The starting design is a nanobody that sits against a helix near the C-terminus of its target, a thioredoxin family protein from Actinomycetes.

Target sequence: MQQQTLRDLGVDPGSRVTLLQFSSAFCAPCRATRRVLAGVAAMVDGVEHLEVDAESHLDAVRALDVTGTPTTLIVAGGEVVQRAGGVPTRAQVLAAVAKTLESA

Starting nanobody: QVQLQESGGGLVQPGGSLRLSCAASGSTFSDLPMGWYRQPPGKQREWVATIIDSGRIFYADSVKGRFAISRDNAKNTVYLQMNDLKPEDTAVYYCNAVRGWGESWGQGTQVTVSS

Backbone model:
Amino acid sequence: MQQQTLRDLGVDPGSRVTLLQFSSAFCAPCRATRRVLAGVAAMVDGVEHLEVDAESHLDAVRALDVTGTPTTLIVAGGEVVQRAGGVPTRAQVLAAVAKTLESA
Amino acid sequence: QVQLQESGGGLVQPGGSLRLSCAASGSTFSDLPMGWYRQPPGKQREWVATIIDSGRIFYADSVKGRFAISRDNAKNTVYLQMNDLKPEDTAVYYCNAVRGWGESWGQGTQVTVSS
Repeated sequence: MQQQTLRDLGVDPGSRVTLLQFSSAFCAPCRATRRVLAGVAAMVDGVEHLEVDAESHLDAVRALDVTGTPTTLIVAGGEVVQRAGGVPTRAQVLAAVAKTLESA
Repeated sequence: QVQLQESGGGLVQPGGSLRLSCAASGSTFSDLPMGWYRQPPGKQREWVATIIDSGRIFYADSVKGRFAISRDNAKNTVYLQMNDLKPEDTAVYYCNAVRGWGESWGQGTQVTVSS
């Protein structure tokens, strides 16, 4: 189940929102994504950033249908509520996180 | 599709103030998170401020306390009040609007802070 996969990756069920990033080695776009997601998690209470190496977690990549890196999954309530590939901007991540928190 | 047009840039002395405006046209405006980025000379574009549709506001640490973002949904306009301007605030300022995982950008307005 996707909920168990998320827990196995270390998604904290106490977090209101998790920014789950899938990355690979030698990936400049992944480093850029890390900076944006970590910055938002530090700025907004209840938000965690969790980065997963895709090549070390192929079962999770398959279970969550991750098709490339970087990929960002927004997780709330044990479920993936939004996903996007590529490098997001700070405004895109802030908007998505705020919407997710305010929908609760 | 949202189209964005910035205005209000110019030359100002250190310690001065400017107010930037960003007029939006096209699609529904009031549901969109909007904000400002800037690109200093020779540097990458950096985030400045975001206001979401509920009115919650976020600022970069470098501008907190000096800049104020606001919106007027009746006028389809977002503002950036910039006070206590410093030479490091010199940049092209871009308005943006976020829709889903997409963004729309204006063409930018130049702000120059120089004595």

The binder's Trp47 and Phe58 cover target Met43 and Leu94, while its Pro33, Tyr37, Ile52 and Val98 line the helix. In CDR3, Trp101 lies among target residues including Pro88, Val93 and Ala96. Binder Ser54 and Glu103 hydrogen-bond to target Glu102 and Thr89, respectively.

Nothing here is assayed: all structures and effects on binding are a model's predictions. Each step makes replacements in the template, the best nanobody so far, which stays the same unless a variant outperforms it.

## Step 1: Phe58→Tyr

Problem: Phe58, in CDR2, rests on target Met43 and Leu94. What does adding a hydroxyl do?

Solution: Predicted affinity decreases. Tyr58 keeps both contacts and reaches target Val44, but the hydroxyl may be costly to bury in this nonpolar patch.

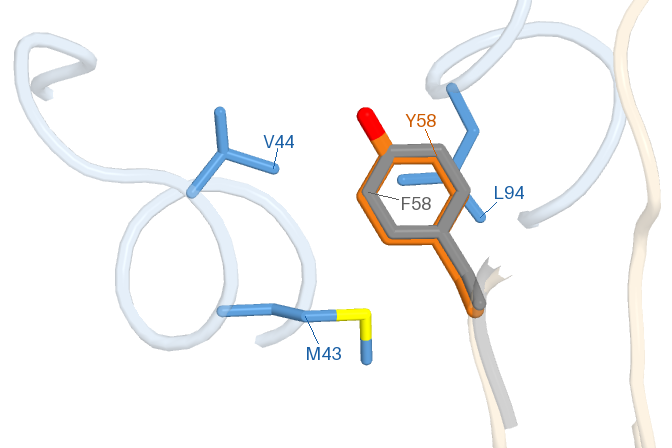
Phe58→Tyr, with the old side chain gray, the new one orange, and target Met43, Val44 and Leu94 blue. Dashes in these pictures mark polar contacts in a single prediction; a bond that most other predictions lack is treated as absent in the text.

## Step 2: Phe58→Leu

Problem: How does leucine fare in place of the same ring on target Met43 and Leu94?

Solution: It is predicted to improve binding and enters the template. Leu58 meets target Ala98 instead, and binder Ile52 gains target Lys99, though binder Tyr37 loses its hydrogen bond to target Thr89. The gain may reflect a resettling along the helix.

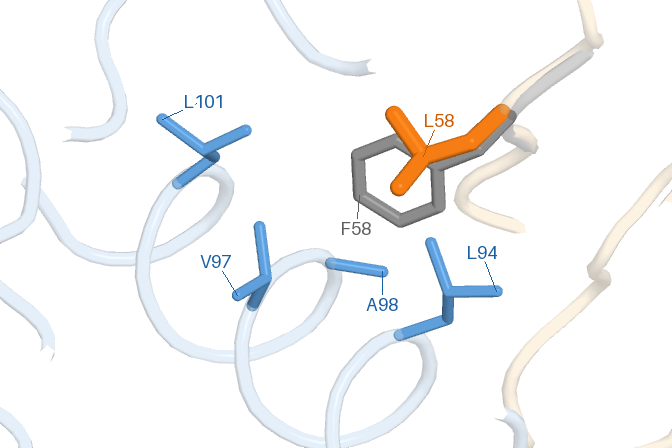
Phe58→Leu with target Leu94, Val97, Ala98 and Leu101.

## Step 3: Arg56→Ile

Problem: Arg56, in CDR2, touches target Ala98 and lies near the like charge of target Arg16. What follows from an uncharged replacement?

Solution: The variant is predicted to bind more weakly. Ile56 lies against target Glu102, and a nonpolar group beside that acid may cost more than the relieved repulsion saves.

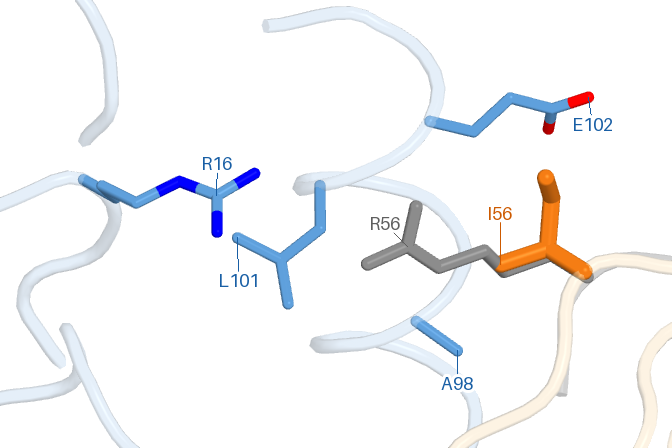
Arg56→Ile with target Arg16, Ala98 and Glu102.

## Step 4: Thr50→Ala

Problem: Thr50, in CDR2, only grazes target Leu94 and Ala95. Does trimming it matter?

Solution: Predicted affinity decreases sharply, and the model cannot place the binder reliably. Such light contacts do not explain this; threonine may support neighbouring binder side chains.

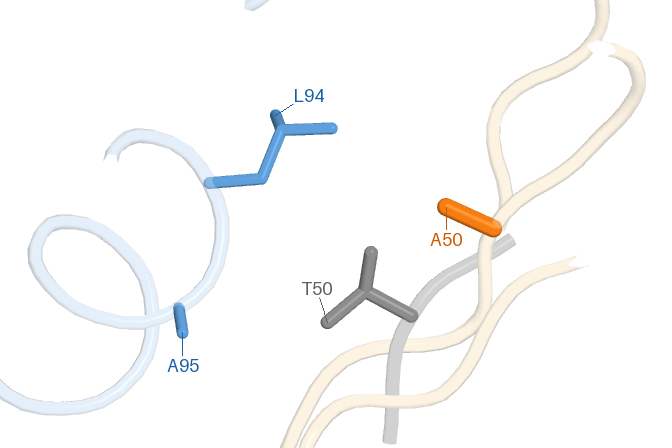
Thr50→Ala with target Leu94 and Ala95.

## Step 5: Thr50→Ser + Ile52→Val + Gly102→Arg

Problem: Ile52 spans target Ala95, Ala98 and Lys99. Thr50 skims the same helix, as does CDR3's Gly102 at target Gln92. What happens when all three change?

Solution: The variant is far less likely to bind, by the model. Val52 keeps only target Ala98, and Ser50 and Arg102 remain marginal, although binder Asp53 gains a salt bridge to target Lys99. Thinner packing may contribute, but no replacement is isolated.

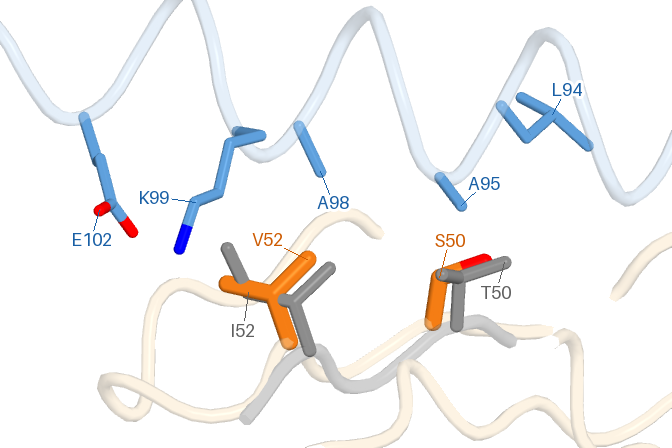
Thr50→Ser + Ile52→Val with target Leu94, Ala95, Ala98 and Lys99.

## Step 6: Pro33→Asn

Problem: Pro33, in CDR1, sits on target Ala95. How does a polar, more flexible residue compare?

Solution: The variant is predicted to bind more tightly and becomes the template. Asn33 keeps the contact, and binder Asp53 forms a salt bridge with target Lys99. Removing proline may let the loops adjust; step 5 suggests the bridge alone is no guarantee.

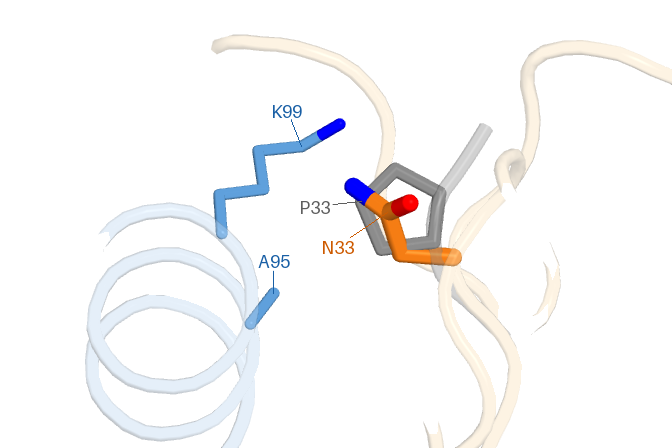
Pro33→Asn with target Ala95 and Lys99.

## Step 7: Arg56→Phe + Leu58→Trp + Asn96→Leu

Problem: Arg56 now lies against target Leu101 and Glu102, Leu58 meets target Ala98, and CDR3's Asn96 brushes target Ala91. What do three bulky hydrophobic residues do here?

Solution: They are predicted to impair binding severely, leaving no dependable pose. Two large rings may crowd CDR2, though Leu96 could also be responsible.

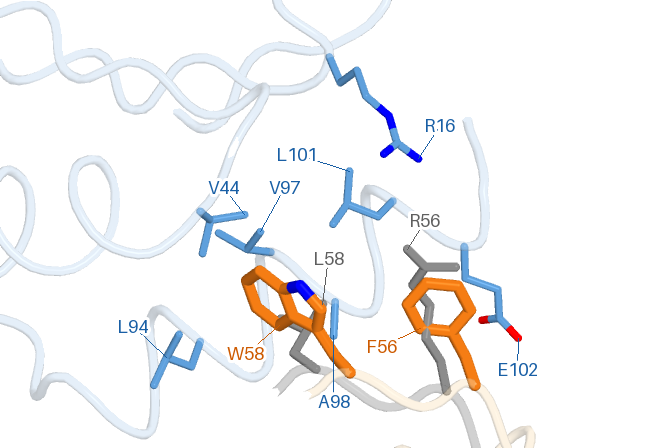
Arg56→Phe + Leu58→Trp with target Val44, Leu94, Ala98 and Leu101.

## Step 8: Ser54→Asp

Problem: Ser54, in CDR2, hydrogen-bonds to target Glu102. What is the effect of a carboxylate here?

Solution: The variant underperforms in silico. Asp54 has no lasting target contact, while binder Arg56 gains a hydrogen bond to the backbone of target Lys99. Aspartate probably cannot replace the hydroxyl as a donor and repels the glutamate.

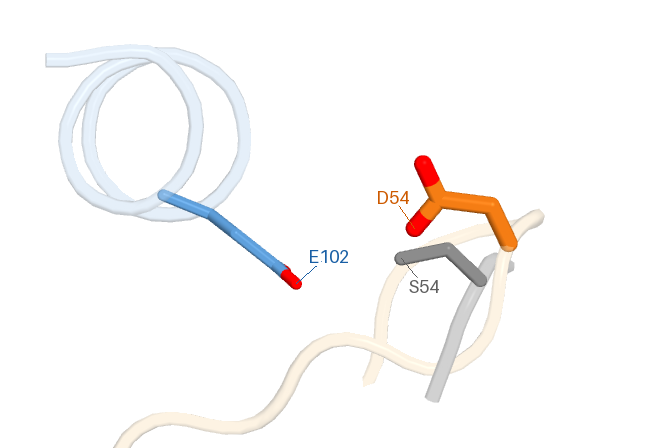
Ser54→Asp with target Glu102.

## Step 9: Asn33→Asp + Leu58→Ser + Gly100→Ile

Problem: Asn33 and Leu58 touch target Ala95 and Ala98, respectively, and CDR3's Gly100 just reaches target Gln92. How does changing all three loops play out?

Solution: Predicted affinity decreases greatly, and the binder's placement becomes uncertain. A buried charge, lost nonpolar packing or a strained CDR3 could each contribute.

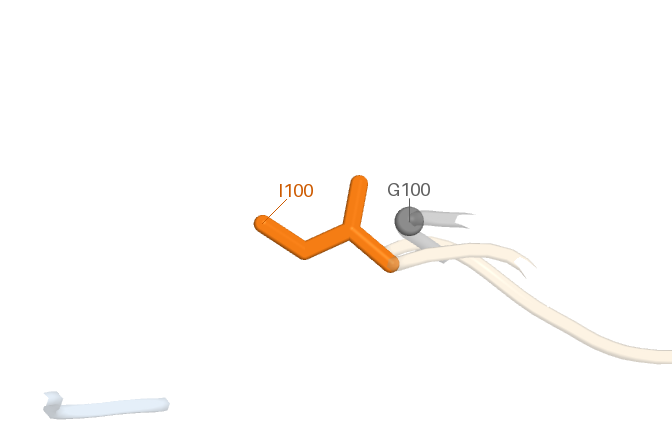
Gly100→Ile overlaid on the template's pose, with no target residue near enough to draw.

## Step 10: Asn33→Ala + Arg56→Lys + Glu103→Arg

Problem: Asn33 meets target Ala95, Arg56 meets target Leu101 and Glu102, and CDR3's Glu103 hydrogen-bonds to target Thr89. What comes of replacing them together?

Solution: Binding is predicted to be much weaker, with no convincing arrangement of the complex. The charge reversal may disrupt the bond to target Thr89, but its share cannot be separated.

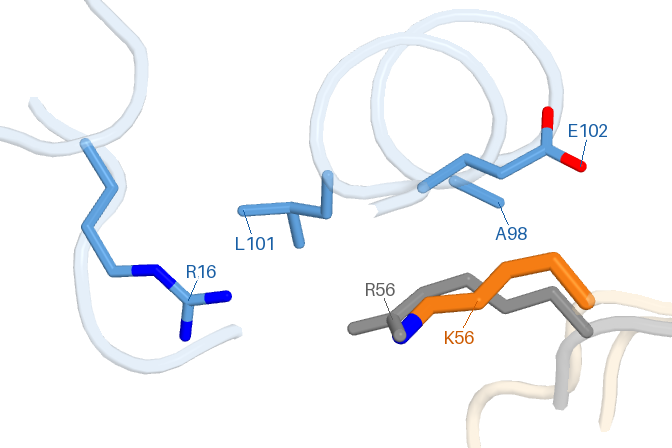
Arg56→Lys with target Arg16, Leu101 and Glu102.

## Step 11: Glu103→Asn

Problem: Glu103 both hydrogen-bonds to and leans against target Thr89. How does a shorter, neutral side chain compare?

Solution: It is predicted to impair binding. Asn103 keeps the hydrogen bond but loses the packing, suggesting that glutamate's reach or charge also matters.

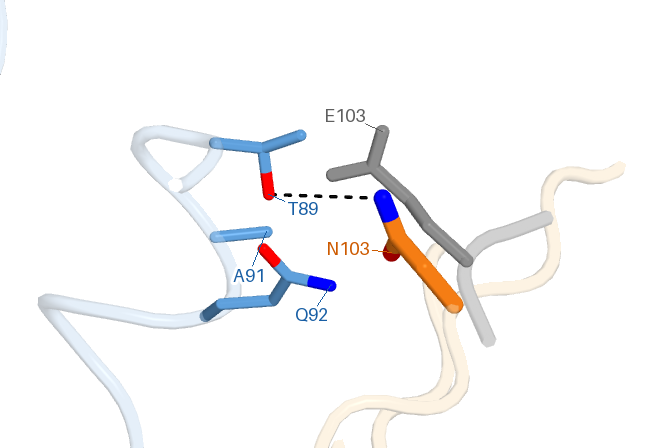
Glu103→Asn with target Thr89, Ala91 and Gln92.

## Step 12: Val98→Arg

Problem: Val98, in CDR3, nestles against target Ala91 and Gln92. What does a long, charged residue do?

Solution: The variant underperforms badly in silico. It adopts a different pose, with Arg98 hydrogen-bonding to target Gln82 and touching target Lys99. Arginine probably cannot fit the space that valine fills.

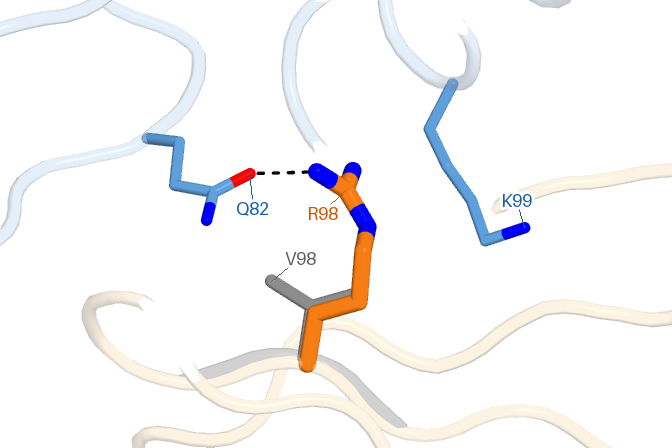
Val98→Arg with target Gln82 and Lys99.

## Step 13: Ser54→Tyr

Problem: Ser54 offers its hydroxyl to target Glu102. What if that hydroxyl sits on a ring?

Solution: Predicted affinity decreases steeply. Tyr54 finds no stable partner, and target Ala95 trades contact with binder Ile52 for binder Val98. The ring likely carries the hydroxyl too far to make the bond.

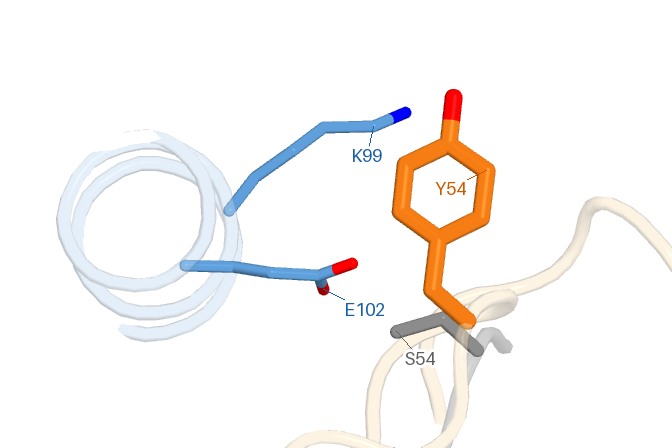
Ser54→Tyr with target Lys99 and Glu102.

## Step 14: Thr50→Phe + Ile52→Glu + Glu103→Leu

Problem: Thr50 grazes target Leu94, Ile52 covers target Ala95, Ala98 and Lys99, and Glu103 bonds to target Thr89. What follows when polar and nonpolar roles are exchanged?

Solution: By the model, the variant is much less likely to bind and has no well-defined pose. Crowding at 50, charge against the target's alanines and a lost hydrogen bond are all plausible causes.

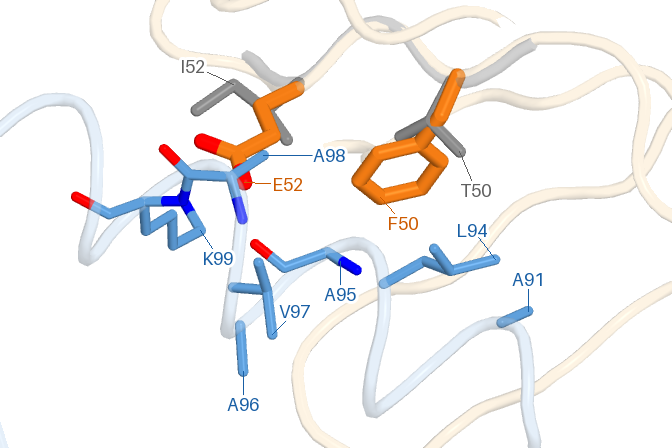
Thr50→Phe + Ile52→Glu with target Leu94, Ala95, Ala98 and Lys99.

## Step 15: Asn33→Val + Asn96→Ile + Gly102→Tyr

Problem: Asn33 rests on target Ala95, while Asn96 and Gly102 lightly touch target Ala91 and Gln92. What does extra hydrophobic surface do?

Solution: The variant is predicted to bind more weakly. Val33 adds target Lys99, but Ile96 and Tyr102 stay peripheral. Binder Tyr37 and Arg45 lose contacts with target Arg90, which may outweigh the gains.

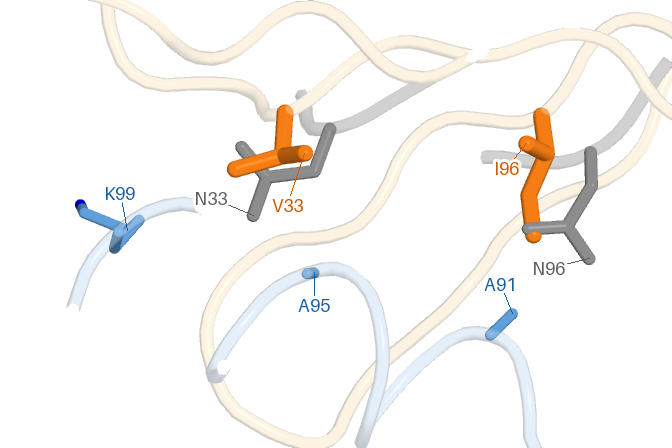
Asn33→Val + Asn96→Ile with target Ala91, Ala95 and Lys99.

## Step 16: Asn96→Asp

Problem: Asn96 makes only glancing contact with target Ala91. Does an acid of similar shape change anything?

Solution: Predicted affinity decreases. Asp96 remains marginal, while binder Tyr37 and Ile52 lose their packing against target Arg90 and Ala95, respectively. A partly buried charge may unsettle the interface.

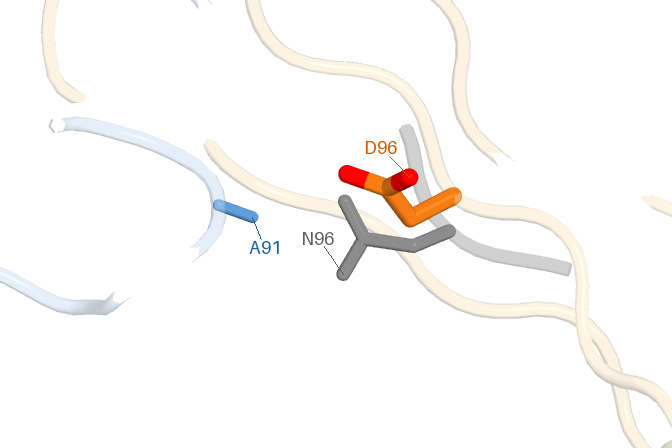
Asn96→Asp with target Ala91.

## Step 17: Ile52→Val + Asp53→Lys + Leu58→Phe

Problem: In CDR2, Ile52 covers target Ala95, Ala98 and Lys99, Asp53 pairs with that lysine, and Leu58 touches target Ala98. How does this combination fare?

Solution: It outperforms the template in silico, and all three replacements carry forward. Val52 touches only target Ala98 and Lys53 has no steady partner, but Phe58 covers target Met43, Val44 and Leu94. Binder Tyr37 gains hydrogen bonds to the backbone of target Arg90 and Ala91, and binder Trp47 regains target Arg90. Given step 2, the preference at 58 probably depends on its neighbours.

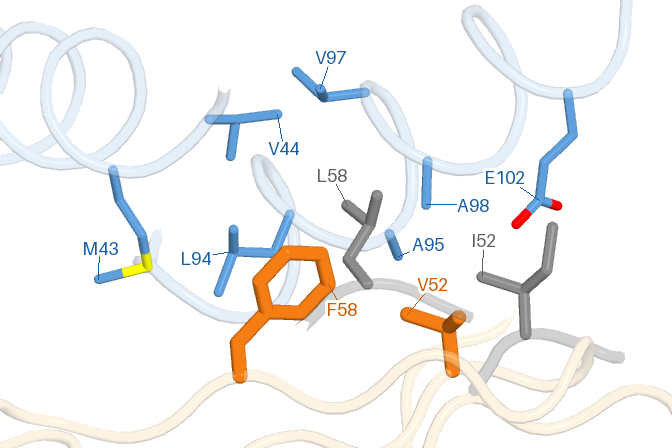
Ile52→Val + Leu58→Phe with target Met43, Val44, Leu94 and Ala98.

## Step 18: Arg56→Lys + Phe58→Val + Tyr59→Phe

Problem: Phe58 covers target Met43, Val44 and Leu94. Beside it, Arg56 skims target Val44, Leu101 and Glu102, and Tyr59 skims target Met43. What do smaller side chains do?

Solution: They are predicted to impair binding greatly, and no trustworthy pose emerges. Valine may be too short for the patch, though the other replacements could contribute.

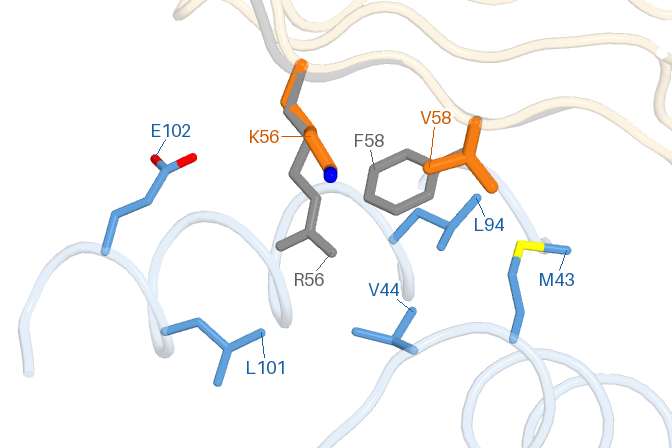
Arg56→Lys + Phe58→Val with target Met43, Val44, Leu94 and Leu101.

## Step 19: Val52→Thr

Problem: Val52 sits on target Ala98. What happens when one methyl becomes a hydroxyl?

Solution: The variant is predicted to bind far more weakly. The pose shifts, leaving Thr52 just brushing target Val81. Binder Tyr37 loses its bond to target Arg90, and binder Phe58 loses target Val44. Since the shapes are similar, polarity is the likely cause.

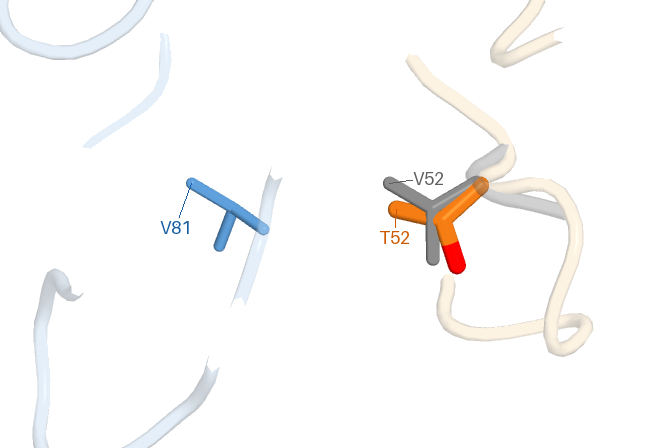
Val52→Thr with target Val81.

## The resulting design

The best design comes from step 17 and is predicted to bind far more tightly than the start, from which it differs by Pro33→Asn + Ile52→Val + Asp53→Lys.

Final nanobody: QVQLQESGGGLVQPGGSLRLSCAASGSTFSDLNMGWYRQPPGKQREWVATIVKSGRIFYADSVKGRFAISRDNAKNTVYLQMNDLKPEDTAVYYCNAVRGWGESWGQGTQVTVSS

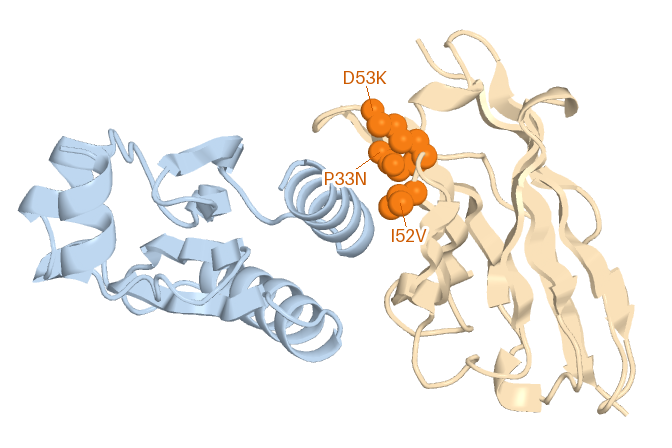
The final complex, with the target pale blue, the binder pale orange and side chains that differ from the start as orange spheres.

## What this target wants

The predictions favor compact, nonpolar packing on the target's alanine-rich helix, with valine at binder position 98 and valine or isoleucine at 52. Binder Trp47 covers the patch around target Met43 and Leu94, and nearby position 58 suits phenylalanine or leucine, depending on its neighbours. Binder Tyr37, Trp47 and Trp101 carry much of the modelled interface, though none is varied.

Among the binder's polar residues, the predictions favor Ser54 for target Glu102, Glu103 for target Thr89, and asparagine over proline at 33. They also favor keeping Thr50, Arg56 and Asn96 despite their light contacts. They disfavor acids at binder positions 54 and 96, a hydroxyl at 52 or 58, and bulky replacements at 54 or 98.